The target is a phage gp6-like head-tail connector protein from Fructilactobacillus fructivorans: MPELNDFKDTIKVLGNDEDSLLQGYLNVAEANVQNAVGSNVPGFFERDEIRDAYNICVYSLAGAFYTYRIALSDTPTYDVSFTYKSLIGFMRSKYDVLESEQNEDDDNG

The starting binder is a nanobody: QVQLVESGGGLVQAGGSLRLSCAASGSISGVLSMGWYRQAPGKQRELVAAIYIKGIILYADSVKGRFTLSRDNAKNTVYLQMNSLKPEDTAVYYCNVDRFIDYWGQGTQVTVSS

Predicted structure:
């Protein structure tokens, strides 16, 4: 799962002066990634085959926020990196299969 | 601020092999990922293989077991070894470096004939 110290290592930030800001970027980035993929498969982002892609995707978006210091009240359709786009696509492809299987397992009564 | 020099593309028969290389220079500290994307005519650019922070490597499902990504840290170069090539691998292959902004190479054509 995304962690502040891993994120700080990724963006090469030393010291603790910006910890509250960086945690805020992580929280917003996590929400955005989860909304883009889906929330109806319990534990999806903790699965071994997903976890690394999820963490990298969150750090890609949060790192962009930090690099540009973008105000989150704006709604730019500014091009996010291909890391973000490709990892969303990767996770969605796995997510959609699992969600479909989950719905098909419901009825046995 | 990141310059990418690609080489190694070309025409090859199905079942053949090619090796792509991409050398990065310039401001390469703090790289999130480095790797290869490809774009076939009429299709979206897609991930082929990339190495990320902490040495994590991801491959597209369509190339797993056939393609191998490697990196020479001393030269800041990534290599894509493409074996058992199929006509559906035909595309322009682009090197990418992600420093929270995308940097792209010029692209190199790979054409696999049957």
């Amino acid at each position: 799962m995304p962690e502040l110290n891993d994120f700080k290592d990724t963006i090469k930030v030393l010291g603790n002066d910006e910890d509250s800001l960086l945690q805020g970027y992580l929280n917003v980035a996590e929400a955005n990634v989860q909304n883009a993929v889906g929330s109806n498969v319990p534990g999806f982002f903790e699965r071994d085959e997903i976890r690394d892609a999820y963490n990298i995707c969150v750090y890609s978006l949060a790192g962009a926020f930090y690099t540009y210091r973008i105000a989150l009240s704006d709604t730019p359709t500014y091009d996010v990196s291909f890391t973000y786009k490709s990892l969303i696509g990767f996770m969605r492809s796995k997510y959609d299969v699992l969600e479909s299987e989950q719905n098909e397992d419901d009825d046995n009564g | 601020q990141v310059q990418l020099v690609e080489s190694g593309g070309g025409l090859v028969q199905a079942g053949g092999s090619l090796r792509l290389s991409c050398a990065a220079s310039g401001s390469i500290s703090g790289v999130l990922s480095m790797g290869w994307y490809r774009q076939a005519p009429g299709k979206q650019r897609e991930l082929v293989a990339a190495i990320y922070i902490k040495g994590i490597i991801l491959y597209a499902d369509s190339v797993k077991g056939r393609f191998t990504l490697s990196r020479d840290n001393a030269k800041n170069t990534v290599y894509l070894q493409m074996n058992s090539l199929k006509p559906e691998d035909t595309a322009v292959y682009y090197c990418n470096v992600d420093r929270f902004i995308d940097y792209w190479g010029q692209g190199t054509q790979v054409t696999v004939s049957s």

The site is mostly helical. Target residues Ile56, Tyr59 and Ser60 lie in its middle, with Asp6, Thr10 and Ile11 on one flank and Phe82, Thr83, Leu87 and Phe90 on another. The nanobody meets it with all three CDR loops, while framework residues Tyr37, Arg45 and Trp104 gather around the target's Phe82.

All structures and outcomes here come from computation, and none has been measured. Residues are numbered sequentially along each chain, not by an antibody scheme. Every swap is in the binder, and each candidate is compared with the parent, the best design so far.

What does L32I do in CDR1? Predicted binding is stronger, and this candidate becomes the parent. Leucine touches the target's Ile56, Ser60 and Thr83, whereas isoleucine keeps only Ser60. The contacts don't explain the gain, though a side chain that branches nearer the backbone may fit better.

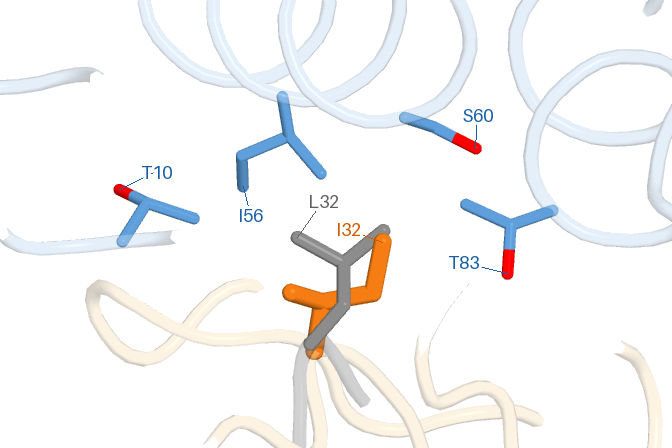
L32I beside target Thr10, Ile56, Ser60 and Thr83, with the old side chain gray, the new one orange and target residues blue. In every panel, a dashed line is a polar contact in that particular model; the description keeps to bonds found in a majority of the models.

How does I56T fare in CDR2? Predicted affinity falls sharply. The binder's isoleucine rests against the target's Asp52 and Ile56. Threonine hydrogen-bonds to Asp52 but gives up that packing, and binder Ile53 also loses target Ile56. The new bond probably cannot repay the lost nonpolar contact.

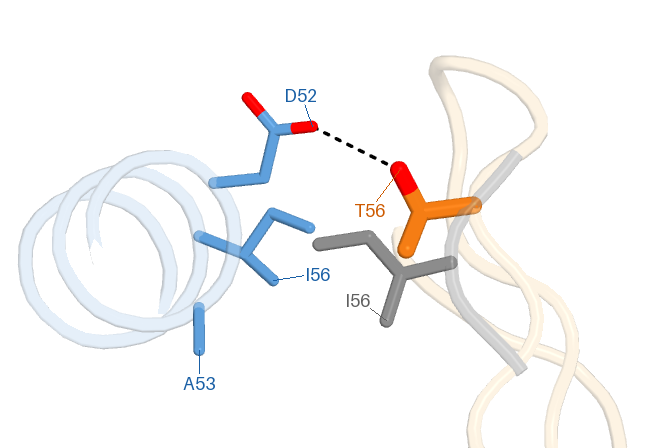
I56T with target Asp52, Ala53 and Ile56.

What about I32T, back in CDR1? Predicted binding is much weaker. Threonine leaves the target's Ser60 and only grazes Thr10, and binder Phe100 loses Ser60 too. Since threonine branches as isoleucine does, the position seems to need nonpolar bulk as well as shape.

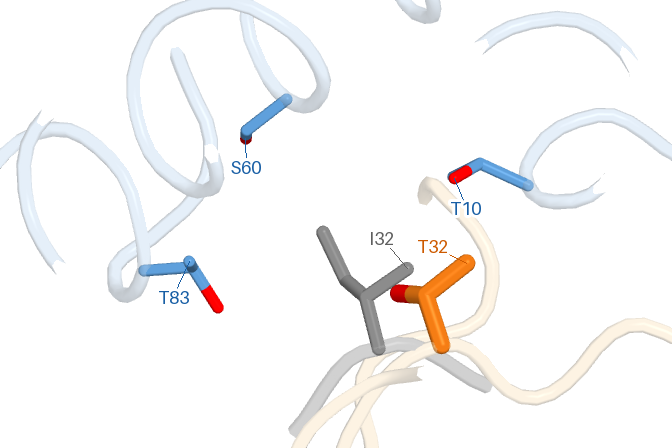
I32T with target Thr10, Ser60 and Thr83.

What happens when S33D joins D98L, F100Y and D102N in CDR3? The set is predicted to destabilize the complex severely, and the model cannot place the binder reliably. In the parent, Ser33, Asp98 and Asp102 hydrogen-bond to the target's Ser81 to Thr83 stretch, while Phe100 lies against Thr10, Ile11, Ser60 and Gly63. With all of these altered, no one swap can be blamed.

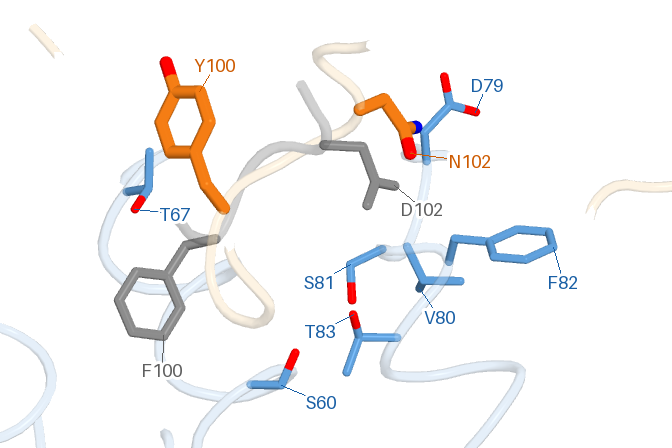
F100Y and D102N with target Ser60, Thr67 and Asp79 through Thr83.

How do G30F in CDR1 and Y52I, I53V and I56V in CDR2 work together? Predicted affinity is far lower. The new Phe30 reaches the target's Ile11 and Lys12, but binder Ile52 loses the tyrosine's contacts with Thr83 and Leu87. Binder Val53 shifts from target Ile56 to Thr10, and Val56 finds no lasting partner. Framework Tyr37 also loses its hydrogen bonds to target Phe82 and Ser86, which suggests the whole binder sits differently.

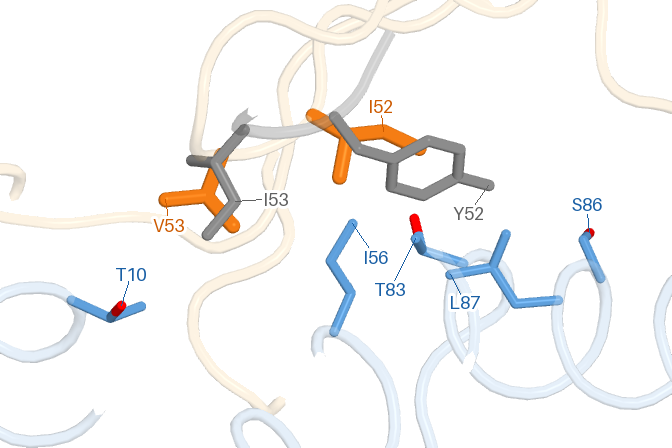
Y52I and I53V with target Thr10, Ile56, Thr83, Ser86 and Leu87.

What comes of K54H in CDR2? Predicted affinity drops steeply. Lysine forms a salt bridge with the target's Asp6, which histidine replaces with a hydrogen bond and a contact with target Ile56. Histidine is shorter and mostly uncharged at neutral pH, so losing the charge pair is the likely cost.

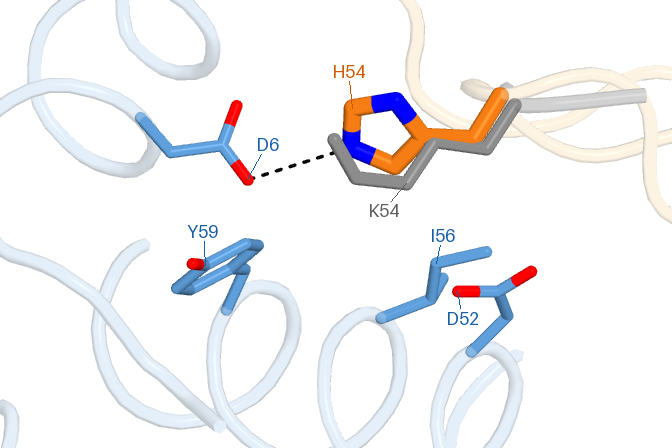
K54H with target Asp6, Asp52, Ile56 and Tyr59.

And I56V on its own? It is predicted to stabilize the complex and is carried forward. Valine keeps isoleucine's contacts with the target's Asp52 and Ile56, and binder Lys54 now settles against both as well. Valine is about the size of threonine but has no hydroxyl, so this spot appears to favor a small, fully nonpolar side chain.

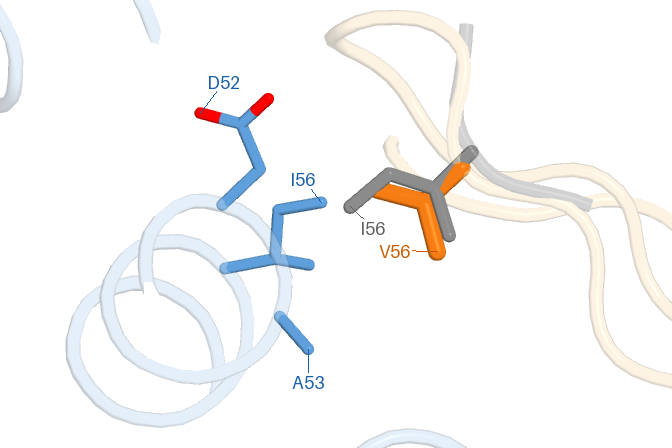
I56V with target Asp52, Ala53 and Ile56.

Does S29G matter in CDR1? Predicted binding is essentially unchanged, so the parent stays. Serine only brushes the target's Lys12, and glycine makes no lasting contact. Binder Lys54 slips off target Asp52 at no evident cost.

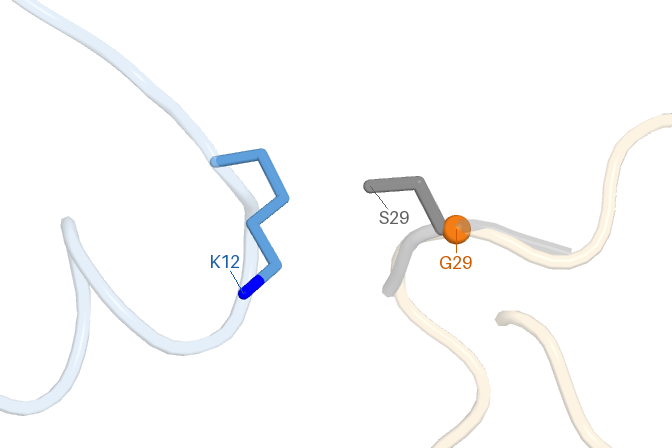
S29G with target Lys12.

What follows from L58K in CDR2 with D98H, F100W and D102W in CDR3? Predicted binding is far weaker, with no dependable placement of the binder. The swaps put a charge where leucine meets the target's Phe90, remove the aspartates that bond to Ser81 through Thr83, and enlarge the ring near Ile11. Crowding and lost hydrogen bonds are both plausible causes.

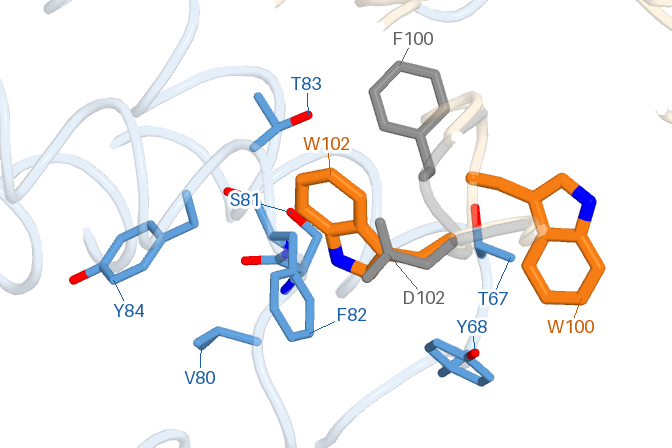
F100W and D102W laid onto the parent's pose, with target Thr67, Tyr68 and Val80 through Tyr84.

What is the effect of V31A, S33A, L58M and R99L, spread across the three loops? Predicted affinity holds about level, and none is kept. Binder positions 31 and 99 have no lasting target contact before or after. Ala33 sits closer against the target's Thr83 than serine does, and Met58 adds Leu87 to leucine's contact with Phe90. Binder Asp98 and Lys54 lose some packing, so gains and losses may cancel.

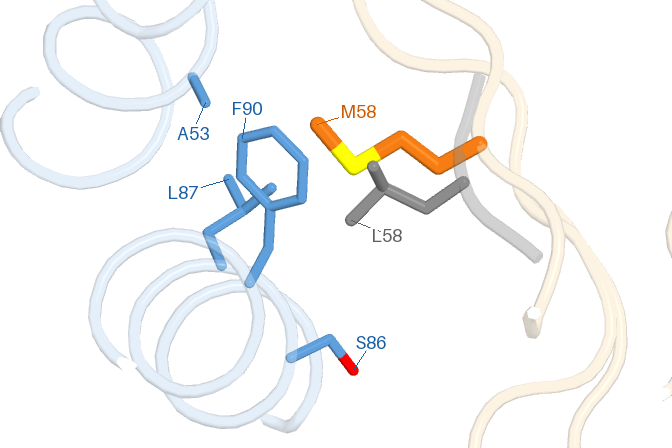
L58M with target Ala53, Ser86, Leu87 and Phe90.

How does L58M behave alone? Predicted affinity is lower. Methionine again reaches the target's Leu87 and Phe90, and binder Ser33 gains a hydrogen bond to Thr83. However, binder Lys54 loses target Asp52 and Ile56, and Phe100 loses Thr10. The longer chain may nudge the loops out of place, a cost the accompanying swaps perhaps offset in the previous candidate.

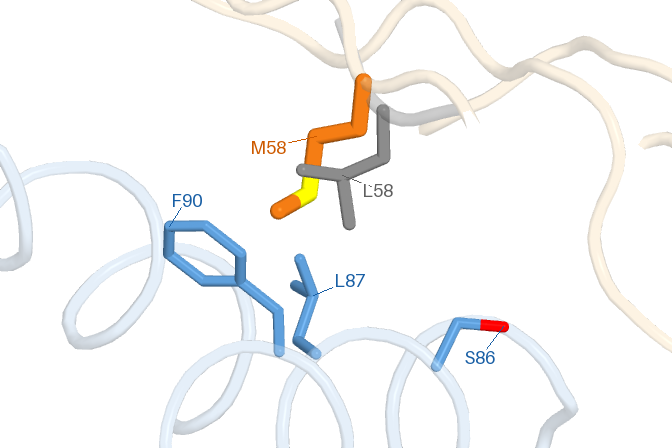
L58M with target Ser86, Leu87 and Phe90.

Where do S33A, Y52F, R99K and D102Q lead? Predicted affinity rises, and all four pass into the new parent. Binder Phe52 keeps tyrosine's contacts with the target's Ile56, Thr83 and Leu87, so the hydroxyl looks dispensable on this largely nonpolar patch. Ala33 skims Thr83, and Lys99, like arginine, has no stable partner. Gln102 retains target Ser81 but loses Phe82, binder Asp98 loses its bond to Ser81, and Phe100 trades Thr10 for Thr67. These contacts don't account for the gain, and no single swap can take the credit.

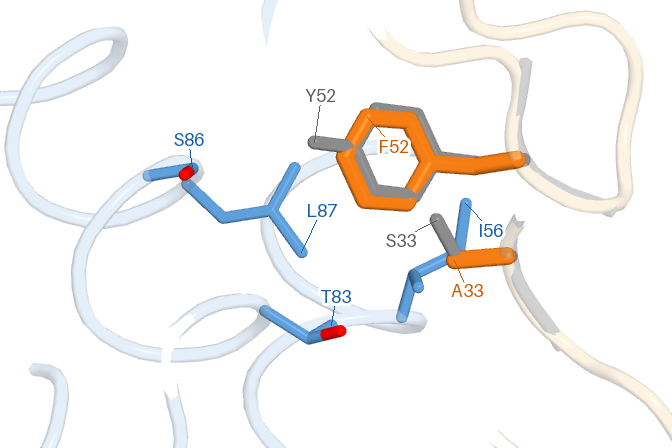
Y52F and S33A with target Ile56, Thr83, Ser86 and Leu87.

What do S29K, G30D, F52W and F100Y add up to? Predicted binding weakens greatly. Binder Asp30 touches the target's Lys12, Lys29 contacts nothing consistently, and Trp52 keeps phenylalanine's partners. Tyr100 loses target Ser60, while binder Lys54 loses Asp52 and Ile56 and Leu58 loses Leu87. The larger rings may be prying the surfaces apart, though neither is tested alone.

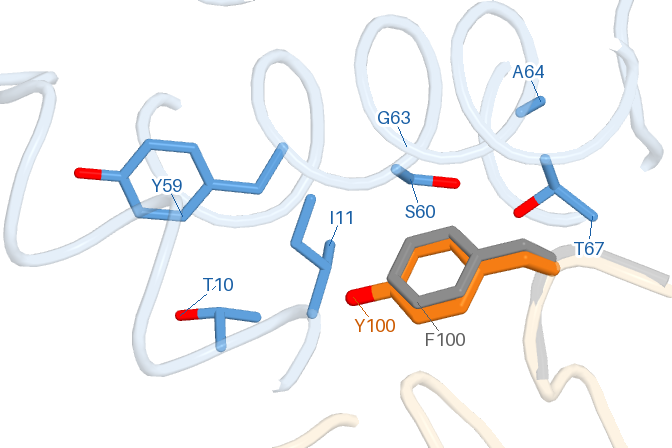
F100Y with target Thr10, Ile11, Tyr59, Ser60, Gly63, Ala64 and Thr67.

What does D98Y bring to CDR3? It is predicted to destabilize the complex badly, leaving the binder's position uncertain. The parent's aspartate hydrogen-bonds to the target's Thr83, and a bulky ring probably cannot fit there or reproduce that bond. This agrees with the mixed candidates carrying leucine or histidine here.

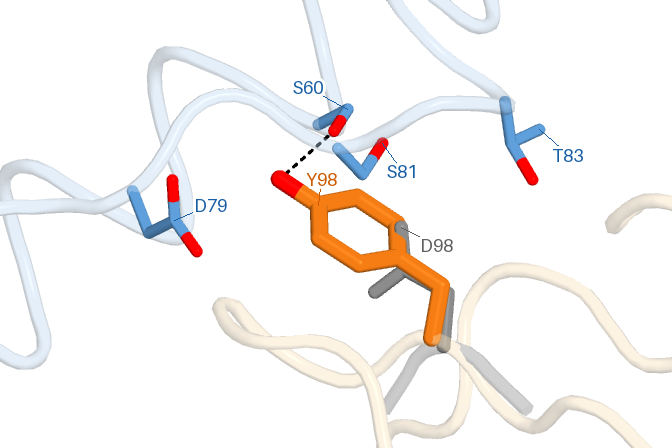
D98Y with target Ser60, Asp79, Ser81 and Thr83.

How does L58F sit in CDR2? Predicted affinity is much lower. Leucine in this parent nestles among the target's Ser86, Leu87 and Phe90, whereas phenylalanine touches only Phe90. Binder Lys54 also comes away from target Asp52 and Ile56, as it does with L58M, suggesting that a poor fit here disturbs the rest of the loop.

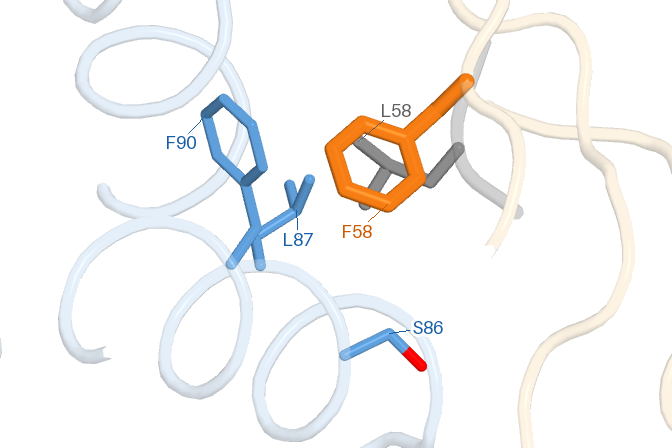
L58F with target Ser86, Leu87 and Phe90.

And L58W at the same position? Predicted binding is far weaker, and the model settles on no trustworthy arrangement. Tryptophan is probably too large for the space leucine fills beside the target's Ser86, Leu87 and Phe90.

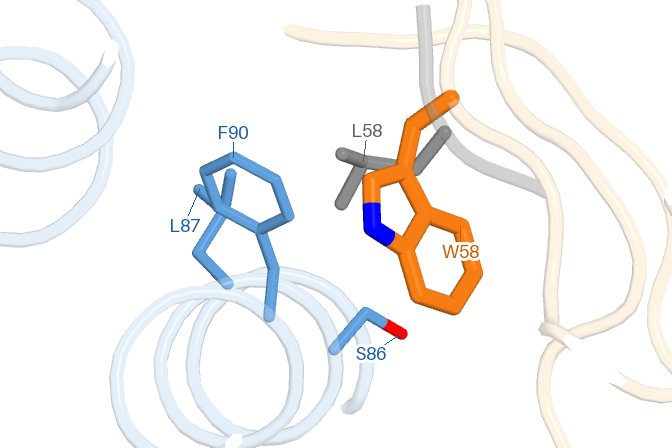
L58W laid onto the parent's pose, with target Ser86, Leu87 and Phe90.

The best design carries L32I, S33A, Y52F, I56V, R99K and D102Q. Its predicted binding is far stronger than the starting nanobody's, and its interface is modelled with confidence: QVQLVESGGGLVQAGGSLRLSCAASGSISGVIAMGWYRQAPGKQRELVAAIFIKGVILYADSVKGRFTLSRDNAKNTVYLQMNSLKPEDTAVYYCNVDKFIQYWGQGTQVTVSS

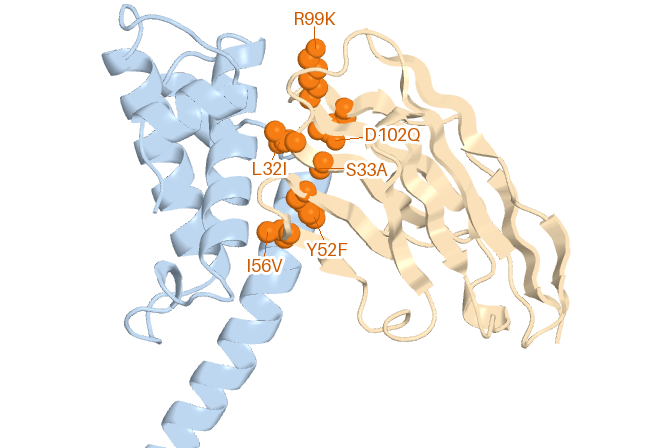
The whole final complex, with the target pale blue, the binder pale orange and the side chains that differ from the start as orange spheres.

The predictions favor closely fitted nonpolar side chains on this target's helices. In the binder, that means isoleucine at 32 against target Ser60, valine at 56 against Asp52 and Ile56, and leucine at 58 against Ser86, Leu87 and Phe90. The best design also has phenylalanine at 52, spanning target Ile56, Thr83 and Leu87, and at 100, spanning Ile11, Ser60, Gly63 and Thr67, although neither position is varied alone.

Among polar contacts, the predictions favor binder Lys54 paired with target Asp6 and binder Asp98 bonded to Thr83. Framework Tyr37, Arg45 and Trp104 still surround the target's Phe82 but are untested, while binder positions 29, 31 and 99 look more forgiving. The swaps to avoid are threonine at 32 or 56, histidine at 54, tyrosine at 98, and longer or bulkier residues at 58. An extra contact or hydrogen bond does not by itself raise predicted affinity here, especially when it comes with losses nearby.